Recognition of an HPt Domain by a Nanobody

The site on this HPt domain-containing protein from Novosphingobium lindaniclasticum posed a problem of mixed chemistry. Its largely helical surface set greasy side chains beside arginines and a histidine, so a binder had to cover nonpolar groups while accommodating polar neighbors.

Target sequence: MVTEARDPFAAVRARFVDRLIDDRATLAKEDALSNDAAKVTAHRLAGLAGTLGYTEVSLAAKALEALLMDKGSVTPEAGEARDLLLEQIDLLLSQ

Starting nanobody: DVQLQASGGGSVQAGGSLRLSCVASQNISDGNLMGWYRQVPGSQRERVALIYGDESGYAGSVEGRFTISRDNAKNSIYLQMNNLKPEDSAVYYCRALIGSVYWGQGTQVTVSS

The two are predicted to dock like this:
Amino acid sequence: MVTEARDPFAAVRARFVDRLIDDRATLAKEDALSNDAAKVTAHRLAGLAGTLGYTEVSLAAKALEALLMDKGSVTPEAGEARDLLLEQIDLLLSQ
Amino acid sequence: DVQLQASGGGSVQAGGSLRLSCVASQNISDGNLMGWYRQVPGSQRERVALIYGDESGYAGSVEGRFTISRDNAKNSIYLQMNNLKPEDSAVYYCRALIGSVYWGQGTQVTVSS
């Protein structure tokens, strides 16, 4: 069995995954898209996940961020992007 | 806009030590993922060390010899480099995720045998 001990950045990735639970909770709130918390969280996740090699989470976070920044309001598209990001987070957490 | 100023490079003999510093123009915190990368001409920039919260990680080629640290009060991260080898010769860049990604301008480390 190959362990995470051979991944020199595993501890940093694990710290990110631990905090991801809180980020998921923030994004899942019913009013998340109508306040700045979702935008800030998406921006932070896009950067952190991308740096640490969690590409699917990073891309989903970038898509949500772009919709929240460019349109400035809650839209069906932003809701769909948020739901897709939550799905990618859940897939990551189930691993 | 955040500026990262890397310093502390220089020339040393193999087995020597250097300490790199990277100062950010804005406040940093444990929530900012920061690190050191290095590049030799003609090669891709490679990750050397990361720090995020109280966790750090190192490329296998430097583990046990290099230590990354953060001092939020000084808006700085550091890379202590011990037992340097000629293979460590490169331009070292700091990188910070402070909202967005920022890079320092680099500091040259040259290790002679």

Nothing was measured in a laboratory: every structure and outcome was a computed prediction. Numbering ran sequentially along each chain, without an antibody scheme. All substitutions were in the binder, each made on the best design so far, the incumbent.

At the outset, binder Leu33 lay against target Leu48, Thr51 and Leu52, and CDR2 covered the target from Phe9 to Phe16. CDR3 reached target His43, Gly47, Leu48 and Thr51. Framework Arg47 touched target Phe9 and hydrogen-bonded to the Thr51 backbone.

1. M34L with G99R yielded a binder predicted to grip about as firmly as the incumbent. Neither residue at CDR1 position 34 made steady contact. In CDR3, Arg99 kept glycine's backbone hydrogen bond to target His43, an interaction that required no side chain. Binder Tyr52 lost contact with target Val12, and the starting design remained the incumbent.

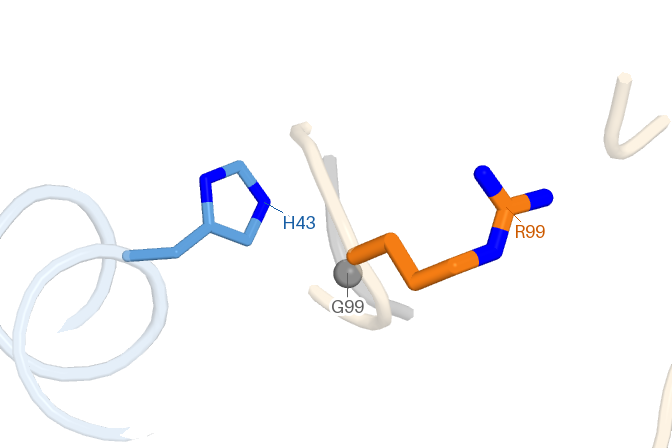
G99R beside target His43, with the old side chain gray, the new one orange and target residues blue. The close-ups each come from a single predicted structure, whose polar contacts are dashed; the description keeps to bonds found in a majority of the models.

2. For the E55Y variant, predicted affinity declined. Glu55 of CDR2 had lain against target Ala11, Val12 and Arg15, whereas the tyrosine variant could not be placed reliably. The ring may have been too bulky, or the negative charge near arginine may have been missed.

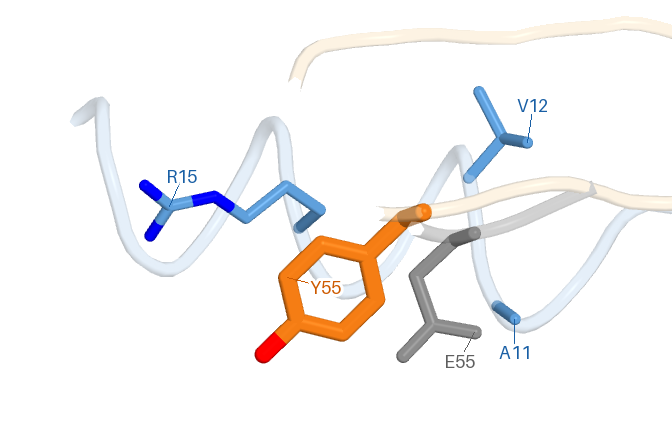
E55Y with target Ala11, Val12 and Arg15.

3. The modeled complex suggested that Y52D left binding about unchanged. In CDR2, tyrosine had covered target Val12, Arg15, Phe16 and Leu48; aspartate engaged only Arg15, through packing, a salt bridge and a backbone hydrogen bond. Binder Asp54 lost its own bridge to Arg15, and binder Leu33 lost target Leu52. Polar gains apparently offset these losses, and the incumbent stood.

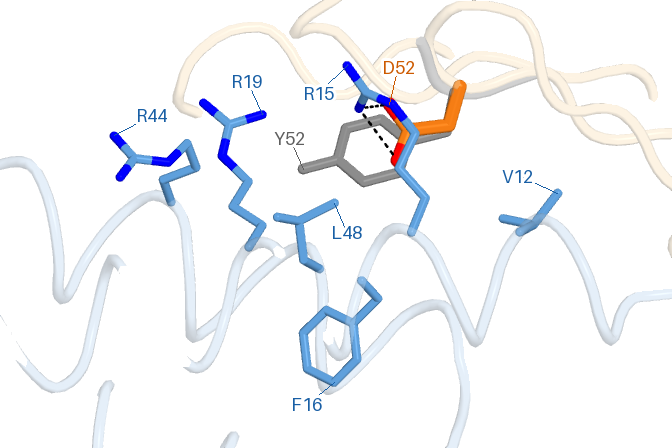
Y52D among target Val12, Arg15, Phe16 and Leu48.

4. S56T gave a binder expected to grip more firmly, and it became the incumbent. Both side chains at this CDR2 position only grazed target Ala11 and Val12, and binder Asp54 lost its salt bridge to target Arg15. The contacts did not explain the gain, though branched threonine may have steadied the loop.

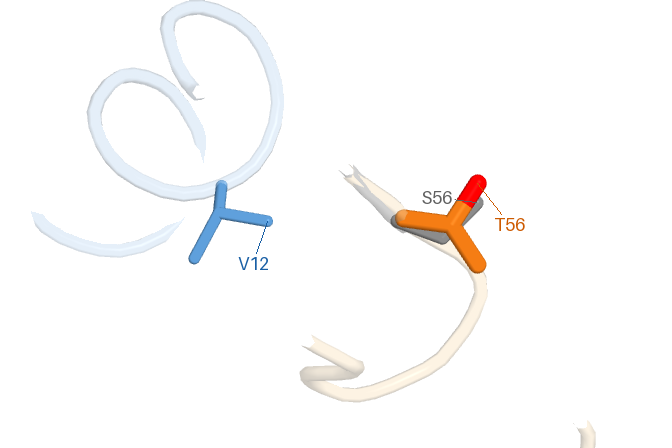
S56T near target Val12.

5. With Y52H and R95Y together, computed affinity fell sharply. Binder Tyr52 had rested on the target around Phe16, and CDR3 Arg95 had packed against and hydrogen-bonded to target Thr51. No dependable arrangement emerged, and neither substitution could be blamed separately.

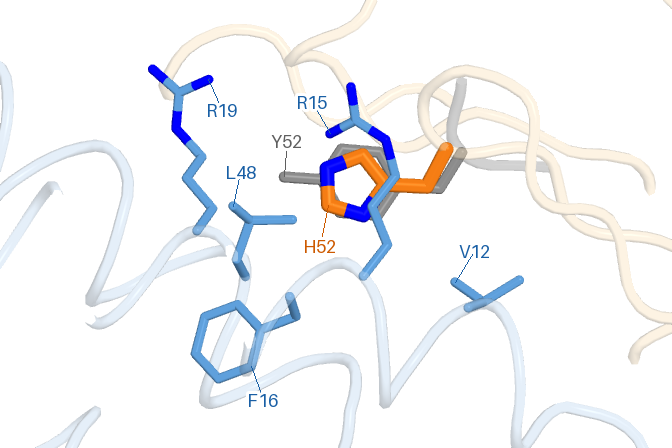
Y52H with target Val12, Arg15, Phe16 and Leu48.

6. Modeling indicated that L50N loosened binding greatly. Leu50 of CDR2 had packed against target Phe9 and Val12, and the variant's position was uncertain. An amide probably suited this patch poorly, since those side chains offered no hydrogen bonds to repay the loss of water.

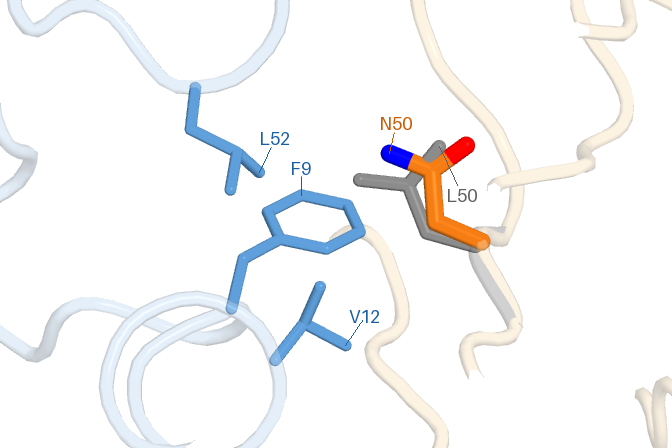
L50N, laid onto the earlier design's pose, with target Phe9, Val12 and Leu52.

7. E55D with G99S produced a weaker predicted grip and no reliable complex. Aspartate kept the charge of Glu55 but had one methylene fewer to lay against target Ala11, Val12 and Arg15. Serine might also have disturbed the backbone bond to target His43, although arginine had preserved it. The two effects could not be separated.

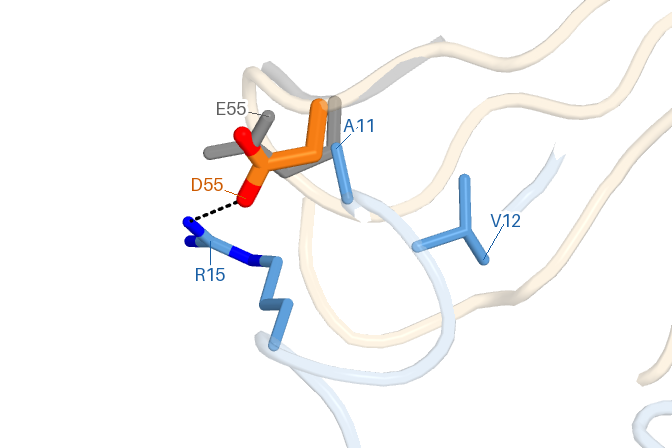
E55D beside target Ala11, Val12 and Arg15.

8. For the L33V variant, predicted affinity dropped steeply, and its placement was doubtful. The CDR1 leucine had spanned target Leu48, Thr51 and Leu52. Valine was also nonpolar but shorter and branched nearer the backbone, so reach and shape probably mattered.

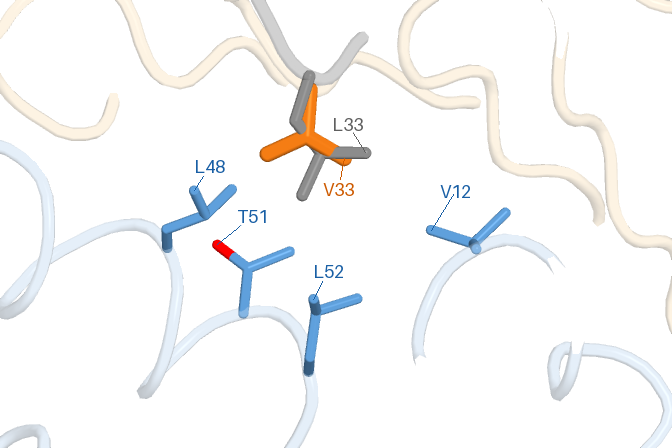
L33V facing target Leu48, Thr51 and Leu52.

9. The calculations suggested that G57S with G99S loosened binding. Gly57 of CDR2 had skimmed target Pro8, Phe9 and Val12, while Gly99 had bonded to target His43. The variant could not be placed with confidence, and either serine might have been responsible.

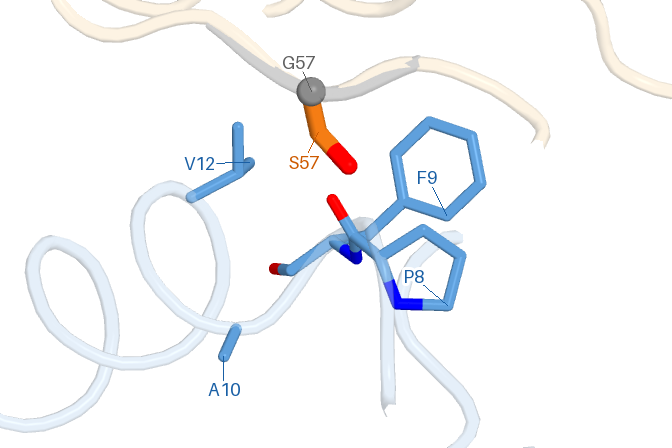
G57S, laid onto the earlier design's pose, near target Pro8, Phe9 and Val12.

10. G57A alone yielded a binder predicted to grip far less firmly, with no trustworthy pose. Glycine's light contact with target Pro8, Phe9 and Val12 may have reflected a gap too narrow for a methyl group, or the loop may have needed its backbone freedom.

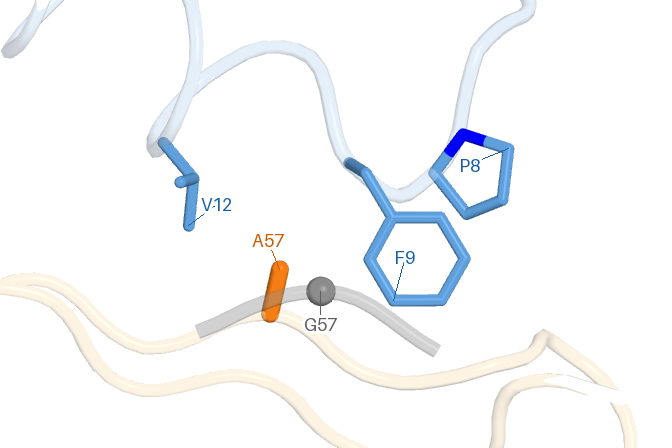
G57A with target Pro8, Phe9 and Val12.

11. For G57L, expected affinity declined severely, and the binding geometry was unresolved. Leucine matched the nonpolar character of target Pro8, Phe9 and Val12, but that evidently could not make up for losing glycine's small size or flexibility.

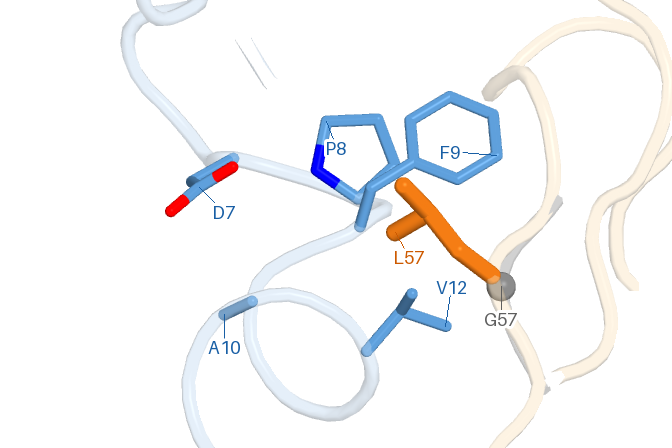
G57L, laid onto the earlier design's pose, by target Pro8, Phe9 and Val12.

12. The modeled complex suggested that Y58I tightened binding, and this variant became the incumbent. Like tyrosine, isoleucine at this CDR2 position only brushed target Pro8 and Phe9. A compact aliphatic group may have fitted better, but the contacts showed no cause.

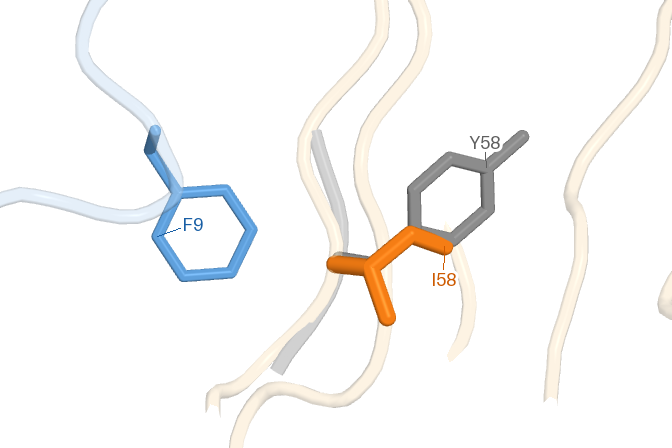
Y58I near target Phe9.

13. G57E gave a much weaker predicted grip and no credible placement. It put bulk and charge where glycine had closely approached target Pro8, Phe9 and Val12. Small, nonpolar and acidic replacements had all fared badly, pointing to a need for glycine itself.

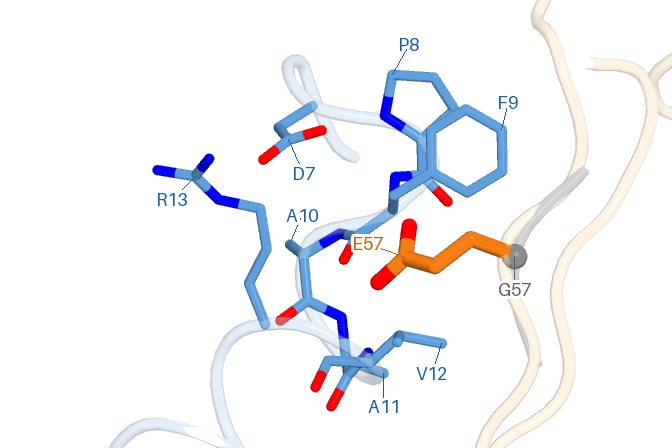
G57E, laid onto the earlier design's pose, among target Pro8, Phe9, Val12 and Arg13.

14. For the G53D variant, predicted affinity improved. This CDR2 glycine had scarcely reached target Arg15, whereas aspartate packed against and formed salt bridges with both Arg15 and Arg19. Binder Tyr52 gained contact with Arg19, and binder Asp54 and Glu55 bridged to Arg15. Fuller engagement of the two target arginines plausibly explained the gain, and the variant became the incumbent.

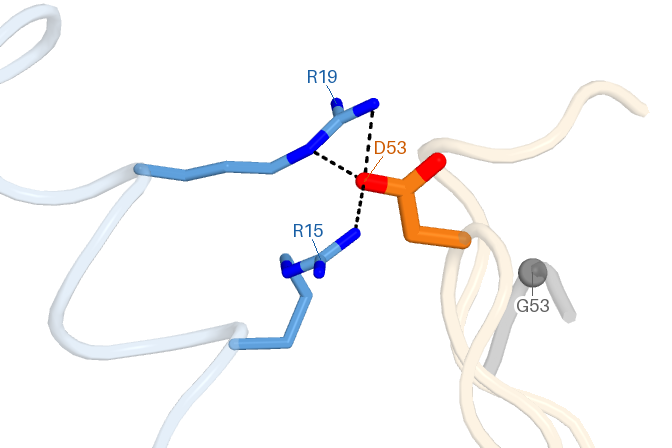
G53D with target Arg15 and Arg19.

15. Modeling suggested that Y52F with S100D tightened binding, and both were carried forward. Phe52 kept tyrosine's contacts with target Arg15, Phe16, Arg19 and Leu48, so the hydroxyl appeared dispensable. In CDR3, Asp100 hydrogen-bonded to target His43 as serine had, perhaps more strongly. Yet binder Asp54 and Glu55 lost their bridges to target Arg15, and Asp53 no longer packed on Arg19. The contacts left the gain unexplained, and neither substitution could be credited alone.

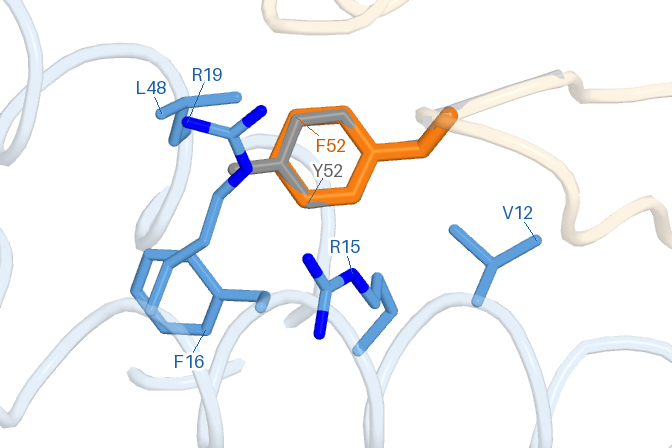
Y52F among target Arg15, Phe16, Arg19 and Leu48.

16. G31L with G57A yielded a binder expected to grip far less firmly. In CDR1, Leu31 packed on target Arg19, which glycine had only grazed. Ala57 packed on target Phe9, and binder Asp54 and Glu55 regained their bridges to Arg15. These added contacts did not account for the decline, but the earlier result for G57A alone made it the likelier cause.

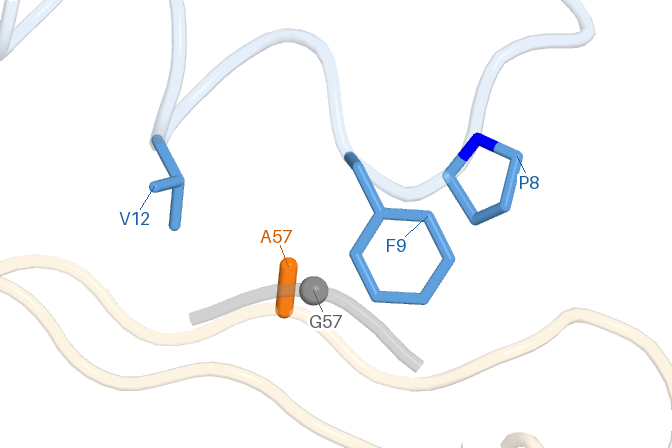
G57A beside target Pro8, Phe9 and Val12.

17. With D53W and L97H, computed affinity improved, and both were retained. Trp53 gave up aspartate's salt bridges but lay against target Arg15 and Arg19, as aromatic rings often do with arginine. Binder Asp54 and Glu55 bridged to Arg15 again, while Phe52 lost contact with Arg19. In CDR3, His97 kept leucine's packing on target Gly47 and Leu48 and added a hydrogen bond to Thr51. Either substitution, or both, could have supplied the gain.

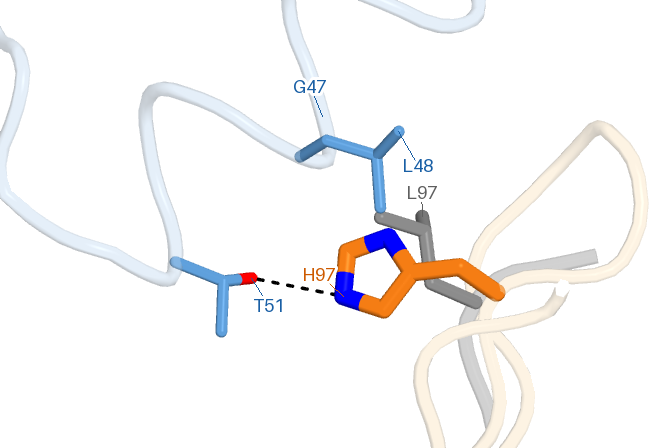
L97H with target Gly47, Leu48 and Thr51.

This last variant was the best overall. It carried Y52F, G53W, S56T, Y58I, L97H and S100D, and was predicted to bind far better than the starting design, with a confidently modeled interface.

Final nanobody: DVQLQASGGGSVQAGGSLRLSCVASQNISDGNLMGWYRQVPGSQRERVALIFWDETGIAGSVEGRFTISRDNAKNSIYLQMNNLKPEDSAVYYCRAHIGDVYWGQGTQVTVSS

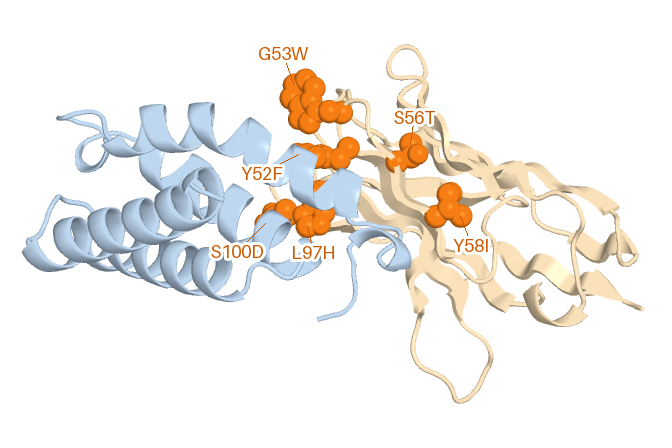
The whole final complex, with the target pale blue, the binder pale orange and side chains differing from the start as orange spheres.

The predictions favored a leucine-sized nonpolar group at binder position 33, against target Leu48, Thr51 and Leu52, and a nonpolar one at 50, against target Phe9 and Val12. Binder position 57 needed glycine, while threonine at 56 and isoleucine at 58 helped for unclear reasons.

Around target Arg15 and Arg19, the predictions favored both packing and charge pairing: an aromatic ring at binder position 52, although aspartate was tolerated, and aspartate or tryptophan at 53, with Asp54 and Glu55 alongside. The best design also offered hydrogen bonds to target Thr51 from Arg95, His97 and the untested Arg47, and to target His43 from Asp100, though none was shown individually to be essential.

The changes to avoid, on these predictions, were replacing the binder's Gly57, shortening Leu33, making position 50 polar and exchanging Glu55 for tyrosine. Y52H with R95Y and E55D with G99S were disfavored as pairs.